The target is a bacterial HEPN domain-containing protein.

Target sequence: MKKQAKAWLNSARDDLGVVEEIINRDDLTHMVAFHCQQAVEKSFKAVLEEYEQAVPRVHDLITLRHQIEKYIRLEVESDLLNQLNELYIDARYPSDFGLLPGGKPPKELAQKMHHLARKICETIEQS

Starting nanobody binder, numbered sequentially along the chain: DVQLVESGGGLVQPGGSLRLSCAASESISGWSILAWYRQGPGEQRELVAVIKDDGIALYADSVKGRFTISRDNAKNMVYLLMSNLRPEDTAVYYCNRVGKTPWGQGTQVTVSS

Backbone model:
């Protein structure tokens, strides 16, 4: 694995480290969603770095997943990936007009997002 | 080992403000996630704010709207601006990279009338 691709995965592990510290905090599920999205984004960017593609300055997980499909096979539930993509935006840019549907993700959804992010990161590390 | 020196704490009345500083012994430019934690009397250290290397900040609900985390990579500094302080904010405050050791000595914030 190239040095830069490994650096992306190390950075993804930093985001997962935050999630693991706070996963049981009901008041921090917005942080869980944000850092899970970051871990997935960086894991996808590690694949793009490894296969000599330009690494785009993009946060959109759907776009990044499409770009890596030709290099790796990932079984990813599309609905959960979409939810994570949407919650990242809401968690980063909350407004006085309540752009976050329901405020924060429920703890159960945050736990599913953590499982997804960890699984993706592990799959890419082992490939 | 990285050394972290927290400062700026003190005694303040409820509703007051303080600005905490954290000086790192090496460049923080490569550190993706920095955080402030606090530890109240008899309590475990808890994360209250994070800031990423791109400047995005997130907060625990108990401090959101009252605390602002920032970083100055050029000065190797992390800051926590605290406003509208309450007695429950009384704690020793620490900065660190998430999941890393060692810890600094922290800086005591005491909110009391």

All structures and effects on binding described here are computed, not measured.

The binder with Ser32 to Tyr and Ile33 to Val should bind far less avidly than the starting design, the first incumbent. In CDR1, Ser32 hydrogen-bonds to target Asp14, while Ile33 rests against target Asp14, Asp15 and Val18. The mutant cannot be placed reliably, and neither edit can be singled out.

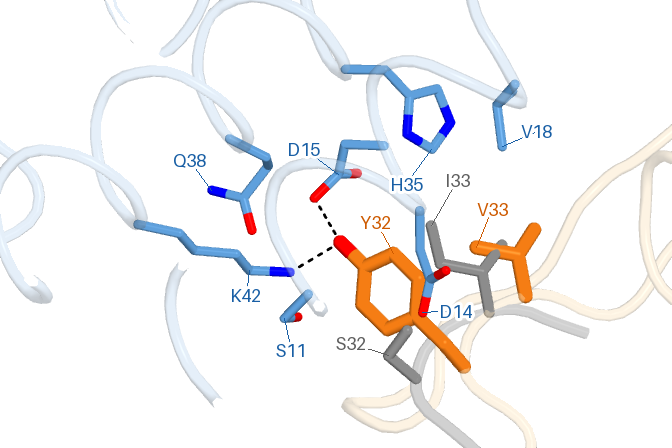
Ser32 to Tyr and Ile33 to Val near target Asp14, Asp15 and Val18, with old side chains gray, new ones orange and target residues blue. Throughout, dashed lines are the polar contacts of just the one model drawn; the text goes by what most predictions agree on, which may be fewer bonds.

Within CDR2, Ile56 to Asp with Leu58 to Trp sharply decreases predicted affinity. Both original residues touch target Phe34, and Leu58 also meets target Met31 and His35. No dependable pose emerges; added charge and bulk may suit this largely hydrophobic patch poorly.

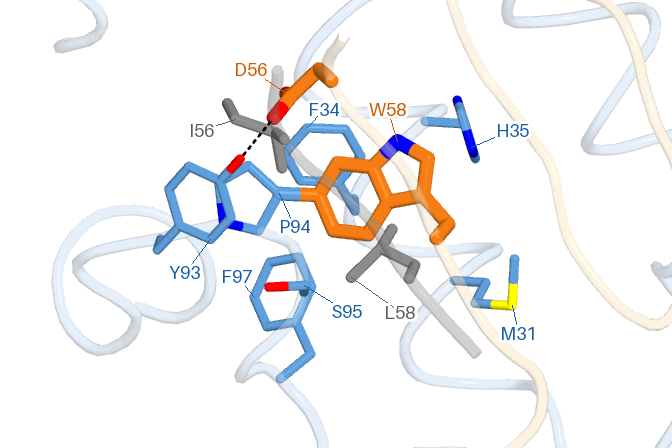
Ile56 to Asp and Leu58 to Trp near target Met31, Phe34 and His35.

Combining Ile33 to Gln with Leu58 to Glu greatly reduces modelled binding and leaves the pose uncertain. Polar groups replace the hydrocarbon that covers target Val18, Met31 and Phe34, and may be costly to bury.

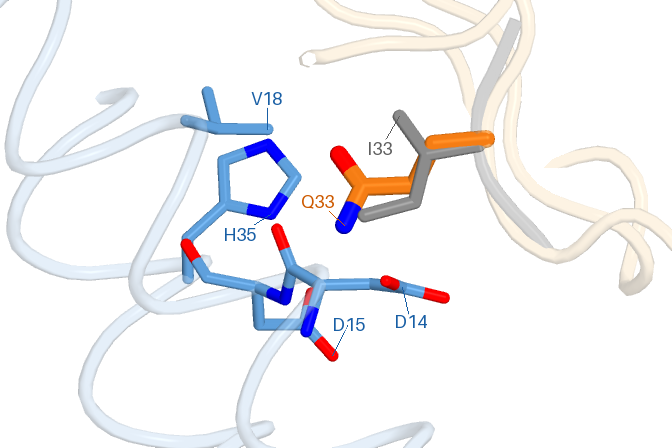
Ile33 to Gln, overlaid on the incumbent's pose, near target Asp14, Asp15 and Val18.

For Lys52 to Leu with Leu58 to Gly, the predicted verdict is unfavorable. Binder Lys52 forms a salt bridge with target Asp15, though it also lies near the like-charged target Lys42. Leucine cannot keep that bridge, glycine offers target Met31 and Phe34 no side chain, and the pose is unresolved.

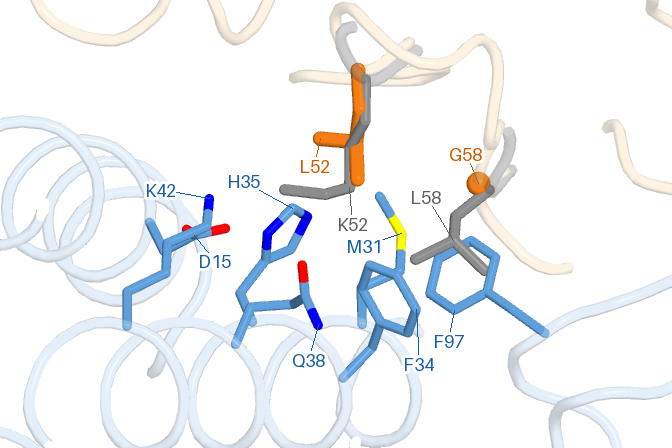
Lys52 to Leu and Leu58 to Gly near target Asp15, Met31, Phe34 and Lys42.

Lys52 to Tyr with Ile56 to Lys probably yields a better binder. Tyr52 hydrogen-bonds to target Asp15 and His35 and lies against target Phe34, plausibly retaining a polar anchor without repelling target Lys42. Binder Lys56 contacts target Pro94 instead of Phe34. The pair becomes the incumbent.

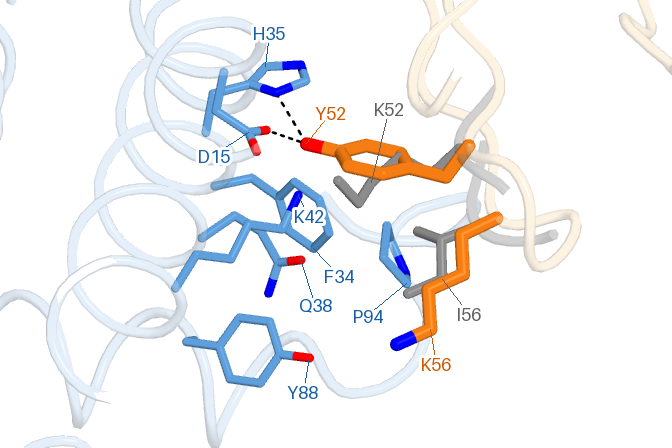
Lys52 to Tyr and Ile56 to Lys near target Asp15, Phe34, His35 and Pro94.

Per the model, Ser32 to Asn with Lys56 to Leu probably enhances recognition of the target. The Asn32 amide hydrogen-bonds to target Ser11 as well as Asp14. Leu56 gives up target Pro94 for Phe34 and Arg92, and binder Val50 gains contact with target Met31. Either edit could help, and both are carried forward.

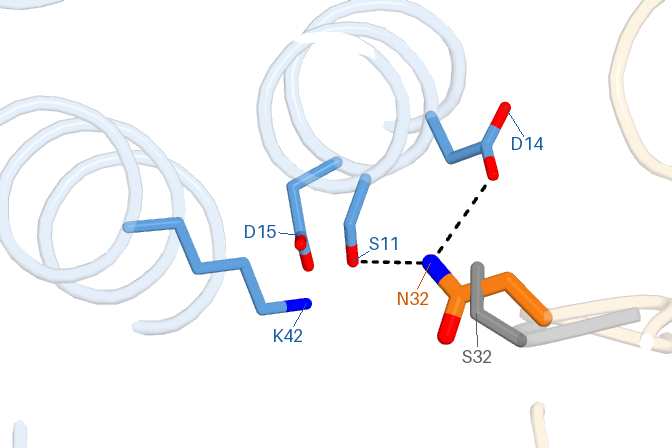
Ser32 to Asn near target Ser11 and Asp14.

The binder with Ile33 to Leu and Tyr52 to Asp should bind much less avidly than the incumbent. No reliable pose is found. Asp52 would bring negative charge toward target Asp15, formerly the tyrosine's hydrogen-bond partner, while Leu33 may fit differently against target Val18.

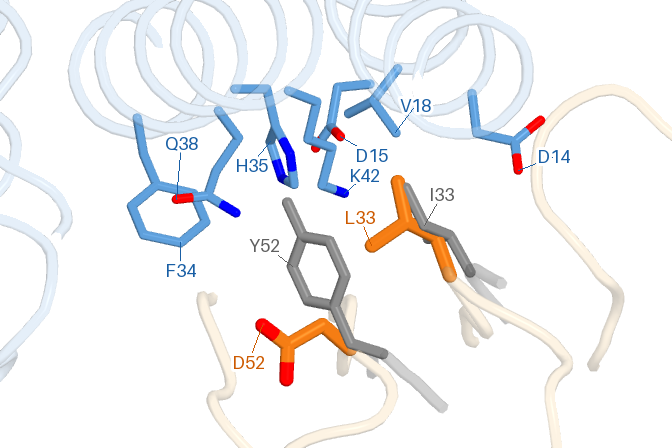
Ile33 to Leu and Tyr52 to Asp near target Asp15, Val18 and His35.

Pairing Asn32 to Ser with Gly99 to Asp strongly decreases computed affinity and leaves the placement in doubt. The backbone of Gly99, in CDR3, hydrogen-bonds to target Glu21, which an aspartate could repel. Since the starting design tolerates Ser32, Asp99 is the likelier liability.

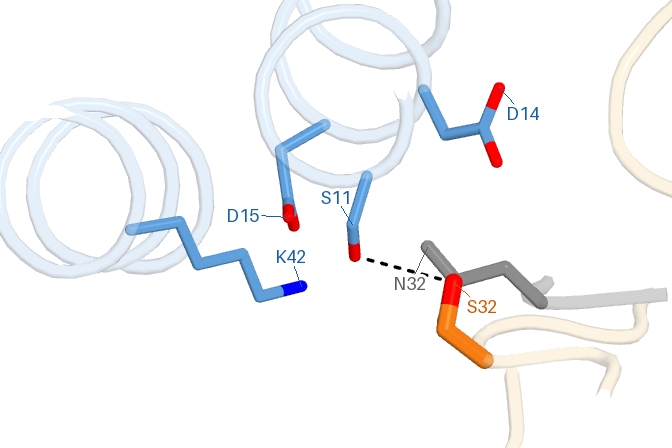
Asn32 to Ser near target Ser11 and Asp14.

Together, Tyr59 to Gly and Val98 to Ile reduce predicted binding. Gly59 preserves the backbone hydrogen bond to target His30, though it may loosen the binder's chain. Ile98 still touches target Val18 but trades Glu21 for Gly17, perhaps fitting this helix less well.

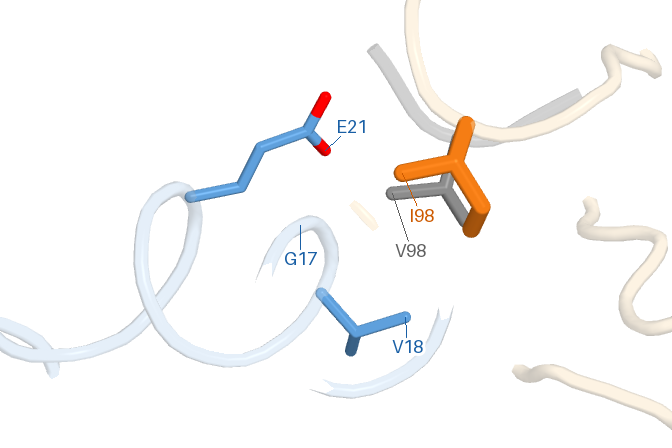
Val98 to Ile near target Gly17, Val18 and Glu21.

For Asn32 to Gly with Tyr52 to Leu, the computed verdict is strongly unfavorable. Gly32 makes no consistent contact, and Leu52 touches only target Phe34. The loss of their hydrogen bonds to target Ser11, Asp14, Asp15 and His35 probably explains the decline.

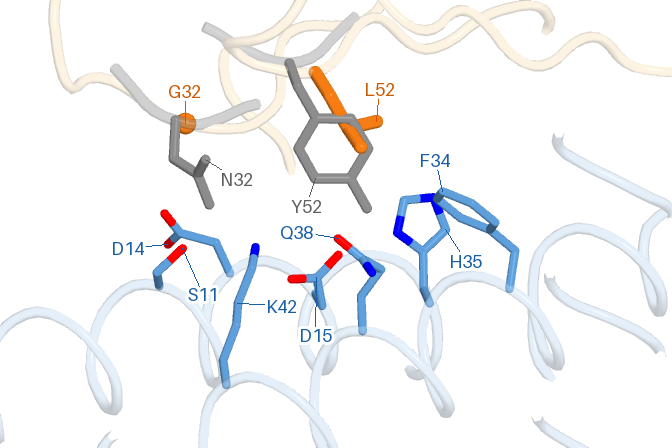
Asn32 to Gly and Tyr52 to Leu near target Ser11, Asp14, Asp15 and His35.

Tyr52 to Leu with Leu58 to Gly probably makes a far worse binder, whose position cannot be established. As in the earlier mutant with this pair, the binder gives up both a polar partner for target Asp15 and hydrophobic cover for target Phe34.

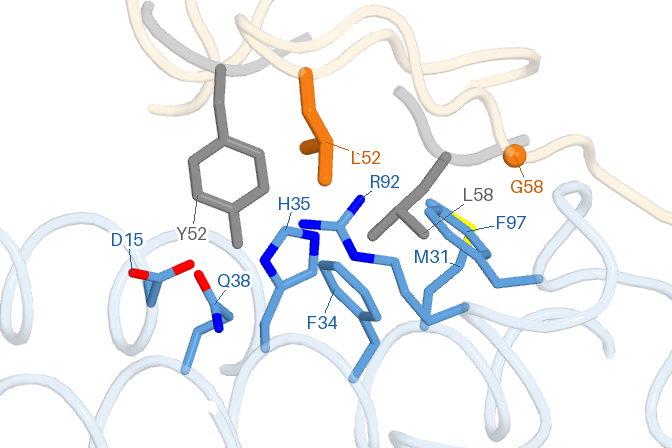
Tyr52 to Leu and Leu58 to Gly near target Asp15, Phe34 and His35.

In the model, Asn32 to Tyr with Val98 to Asn severely impairs recognition, and no credible pose results. Tyrosine may be too large to reproduce the bonds to target Ser11 and Asp14, while Asn98 would set a polar amide against target Val18.

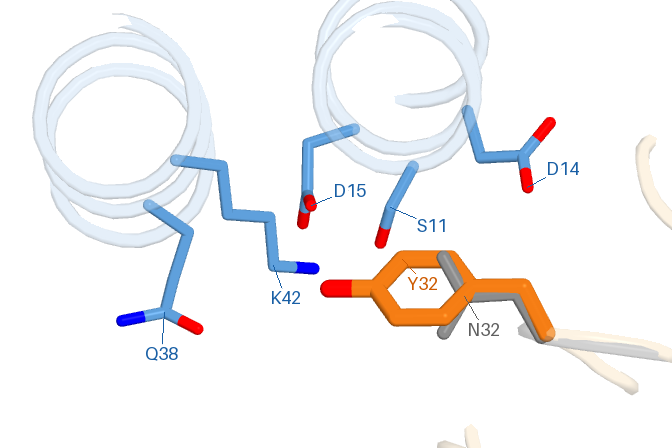
Asn32 to Tyr, overlaid on the incumbent's pose, near target Ser11 and Asp14.

The binder with Asn32 to Leu and Tyr59 to Arg should bind far less avidly than the incumbent. Leu32 touches target Ser11 but forms neither of the amide's hydrogen bonds, a plausible cause. Arg59 keeps the backbone bond to target His30, while binder Leu47 loses contact with target Met31.

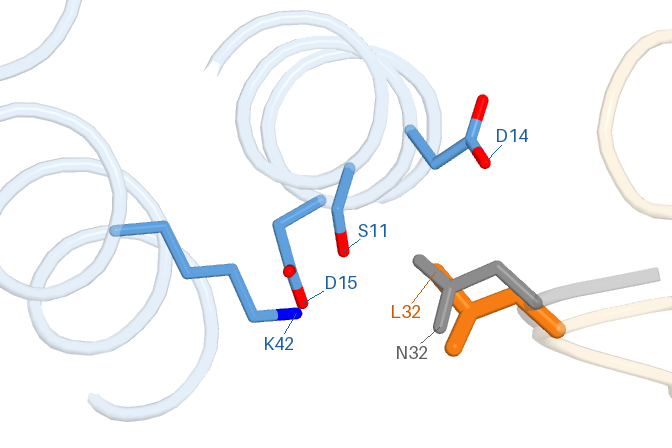
Asn32 to Leu near target Ser11 and Asp14.

Introducing Ile33 to Leu with Val98 to Ser greatly decreases predicted affinity. Both original side chains lean on target Val18, so reshaping one and shrinking the other may uncover it. The pose is too uncertain to confirm this.

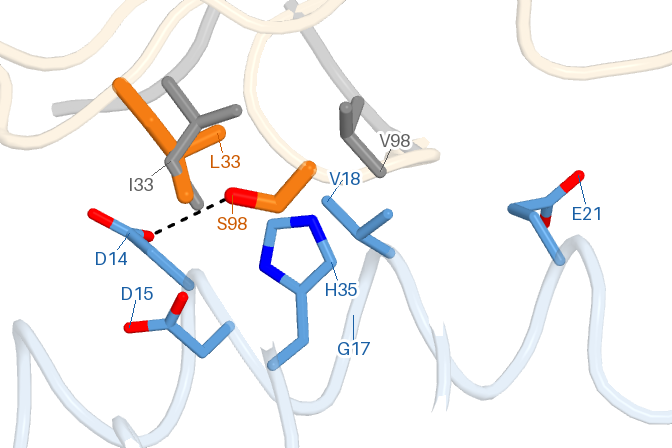
Ile33 to Leu and Val98 to Ser near target Val18 and Glu21.

On its own, Leu56 to Phe improves modelled binding. The ring keeps the leucine's contacts with target Phe34 and Arg92 and also reaches target Ala91, probably covering this patch more fully. This mutant becomes the incumbent.

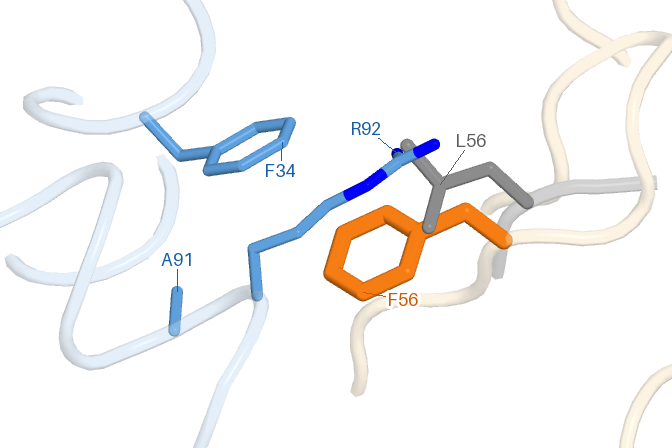
Leu56 to Phe near target Phe34, Ala91 and Arg92.

For Ile33 to Thr with Tyr52 to Lys, the predicted verdict is favorable. Thr33 touches only target Val18, withdrawing hydrocarbon from target Asp14 and Asp15. Lys52 restores the salt bridge to target Asp15 and hydrogen-bonds to target His35. Because lysine gave way to tyrosine in an earlier gain, its value may depend on its neighbors. Both edits are kept.

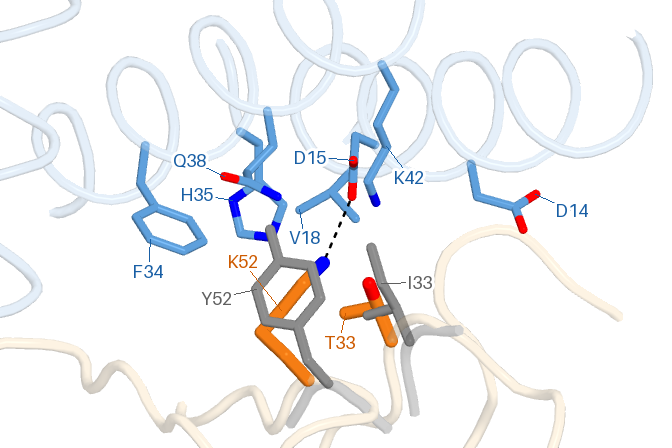
Ile33 to Thr and Tyr52 to Lys near target Asp15, Val18 and His35.

Asp54 to Glu with Phe56 to Pro probably gives a much worse binder, with no trustworthy pose. Binder Asp54 forms a salt bridge with target Arg92, which the longer glutamate may misalign. Proline removes the ring lying against target Phe34, Ala91 and Arg92 and could distort CDR2.

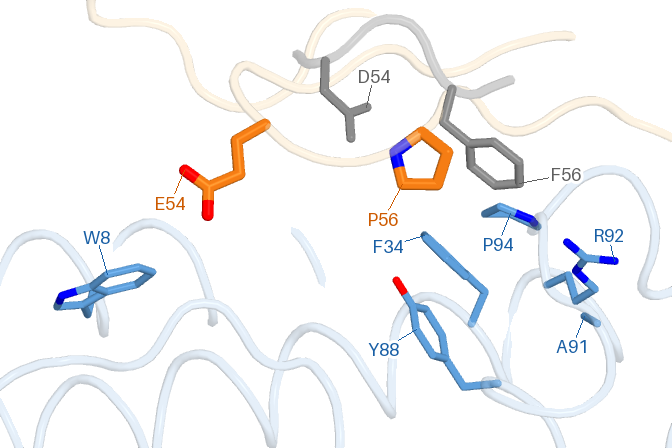
Asp54 to Glu and Phe56 to Pro near target Phe34, Ala91 and Arg92.

The best design thus differs from the start by Ser32 to Asn, Ile33 to Thr and Ile56 to Phe. It is predicted to bind far better, through a confidently modelled interface.

Final sequence: DVQLVESGGGLVQPGGSLRLSCAASESISGWNTLAWYRQGPGEQRELVAVIKDDGFALYADSVKGRFTISRDNAKNMVYLLMSNLRPEDTAVYYCNRVGKTPWGQGTQVTVSS

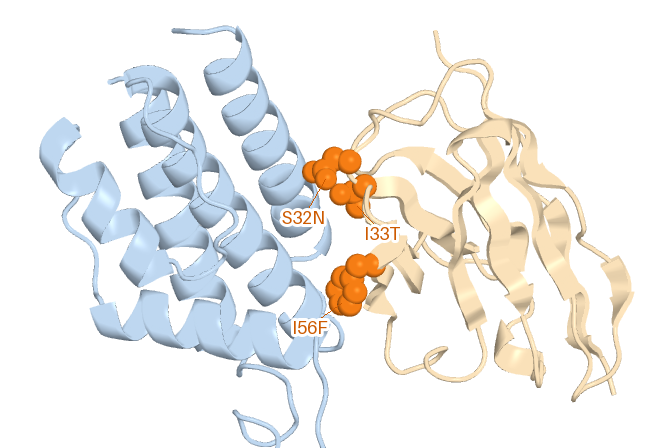
The final complex, with the target pale blue, the binder pale orange and side chains that differ from the start as orange spheres.

The predictions favor hydrophobic cover for target Met31 and Phe34 from binder Leu47, Val50, Leu58 and Phe56, the last being the only individually tested gain. Binder position 52 does best with a hydrogen-bond donor for target Asp15 and His35, either lysine or tyrosine. Compact, branched Thr33 and Val98 suit target Val18. Asparagine is favored at binder position 32, although its earlier hydrogen bonds are not evident in the final interface.

Around this core, binder Glu46, Asp54 and Asp61 pair with target Arg25, Arg92 and Lys104, respectively. Binder Tyr37 and the Gly99 backbone hydrogen-bond to target Glu21, and the binder's Tyr59 backbone to target His30. With the caveat that every losing edit had a partner, the predictions argue against acids facing target Asp15, Glu21 or Phe34, leucine at binder position 52, bulky residues or glycine at 32, proline at 56, and replacing Leu58 or Val98.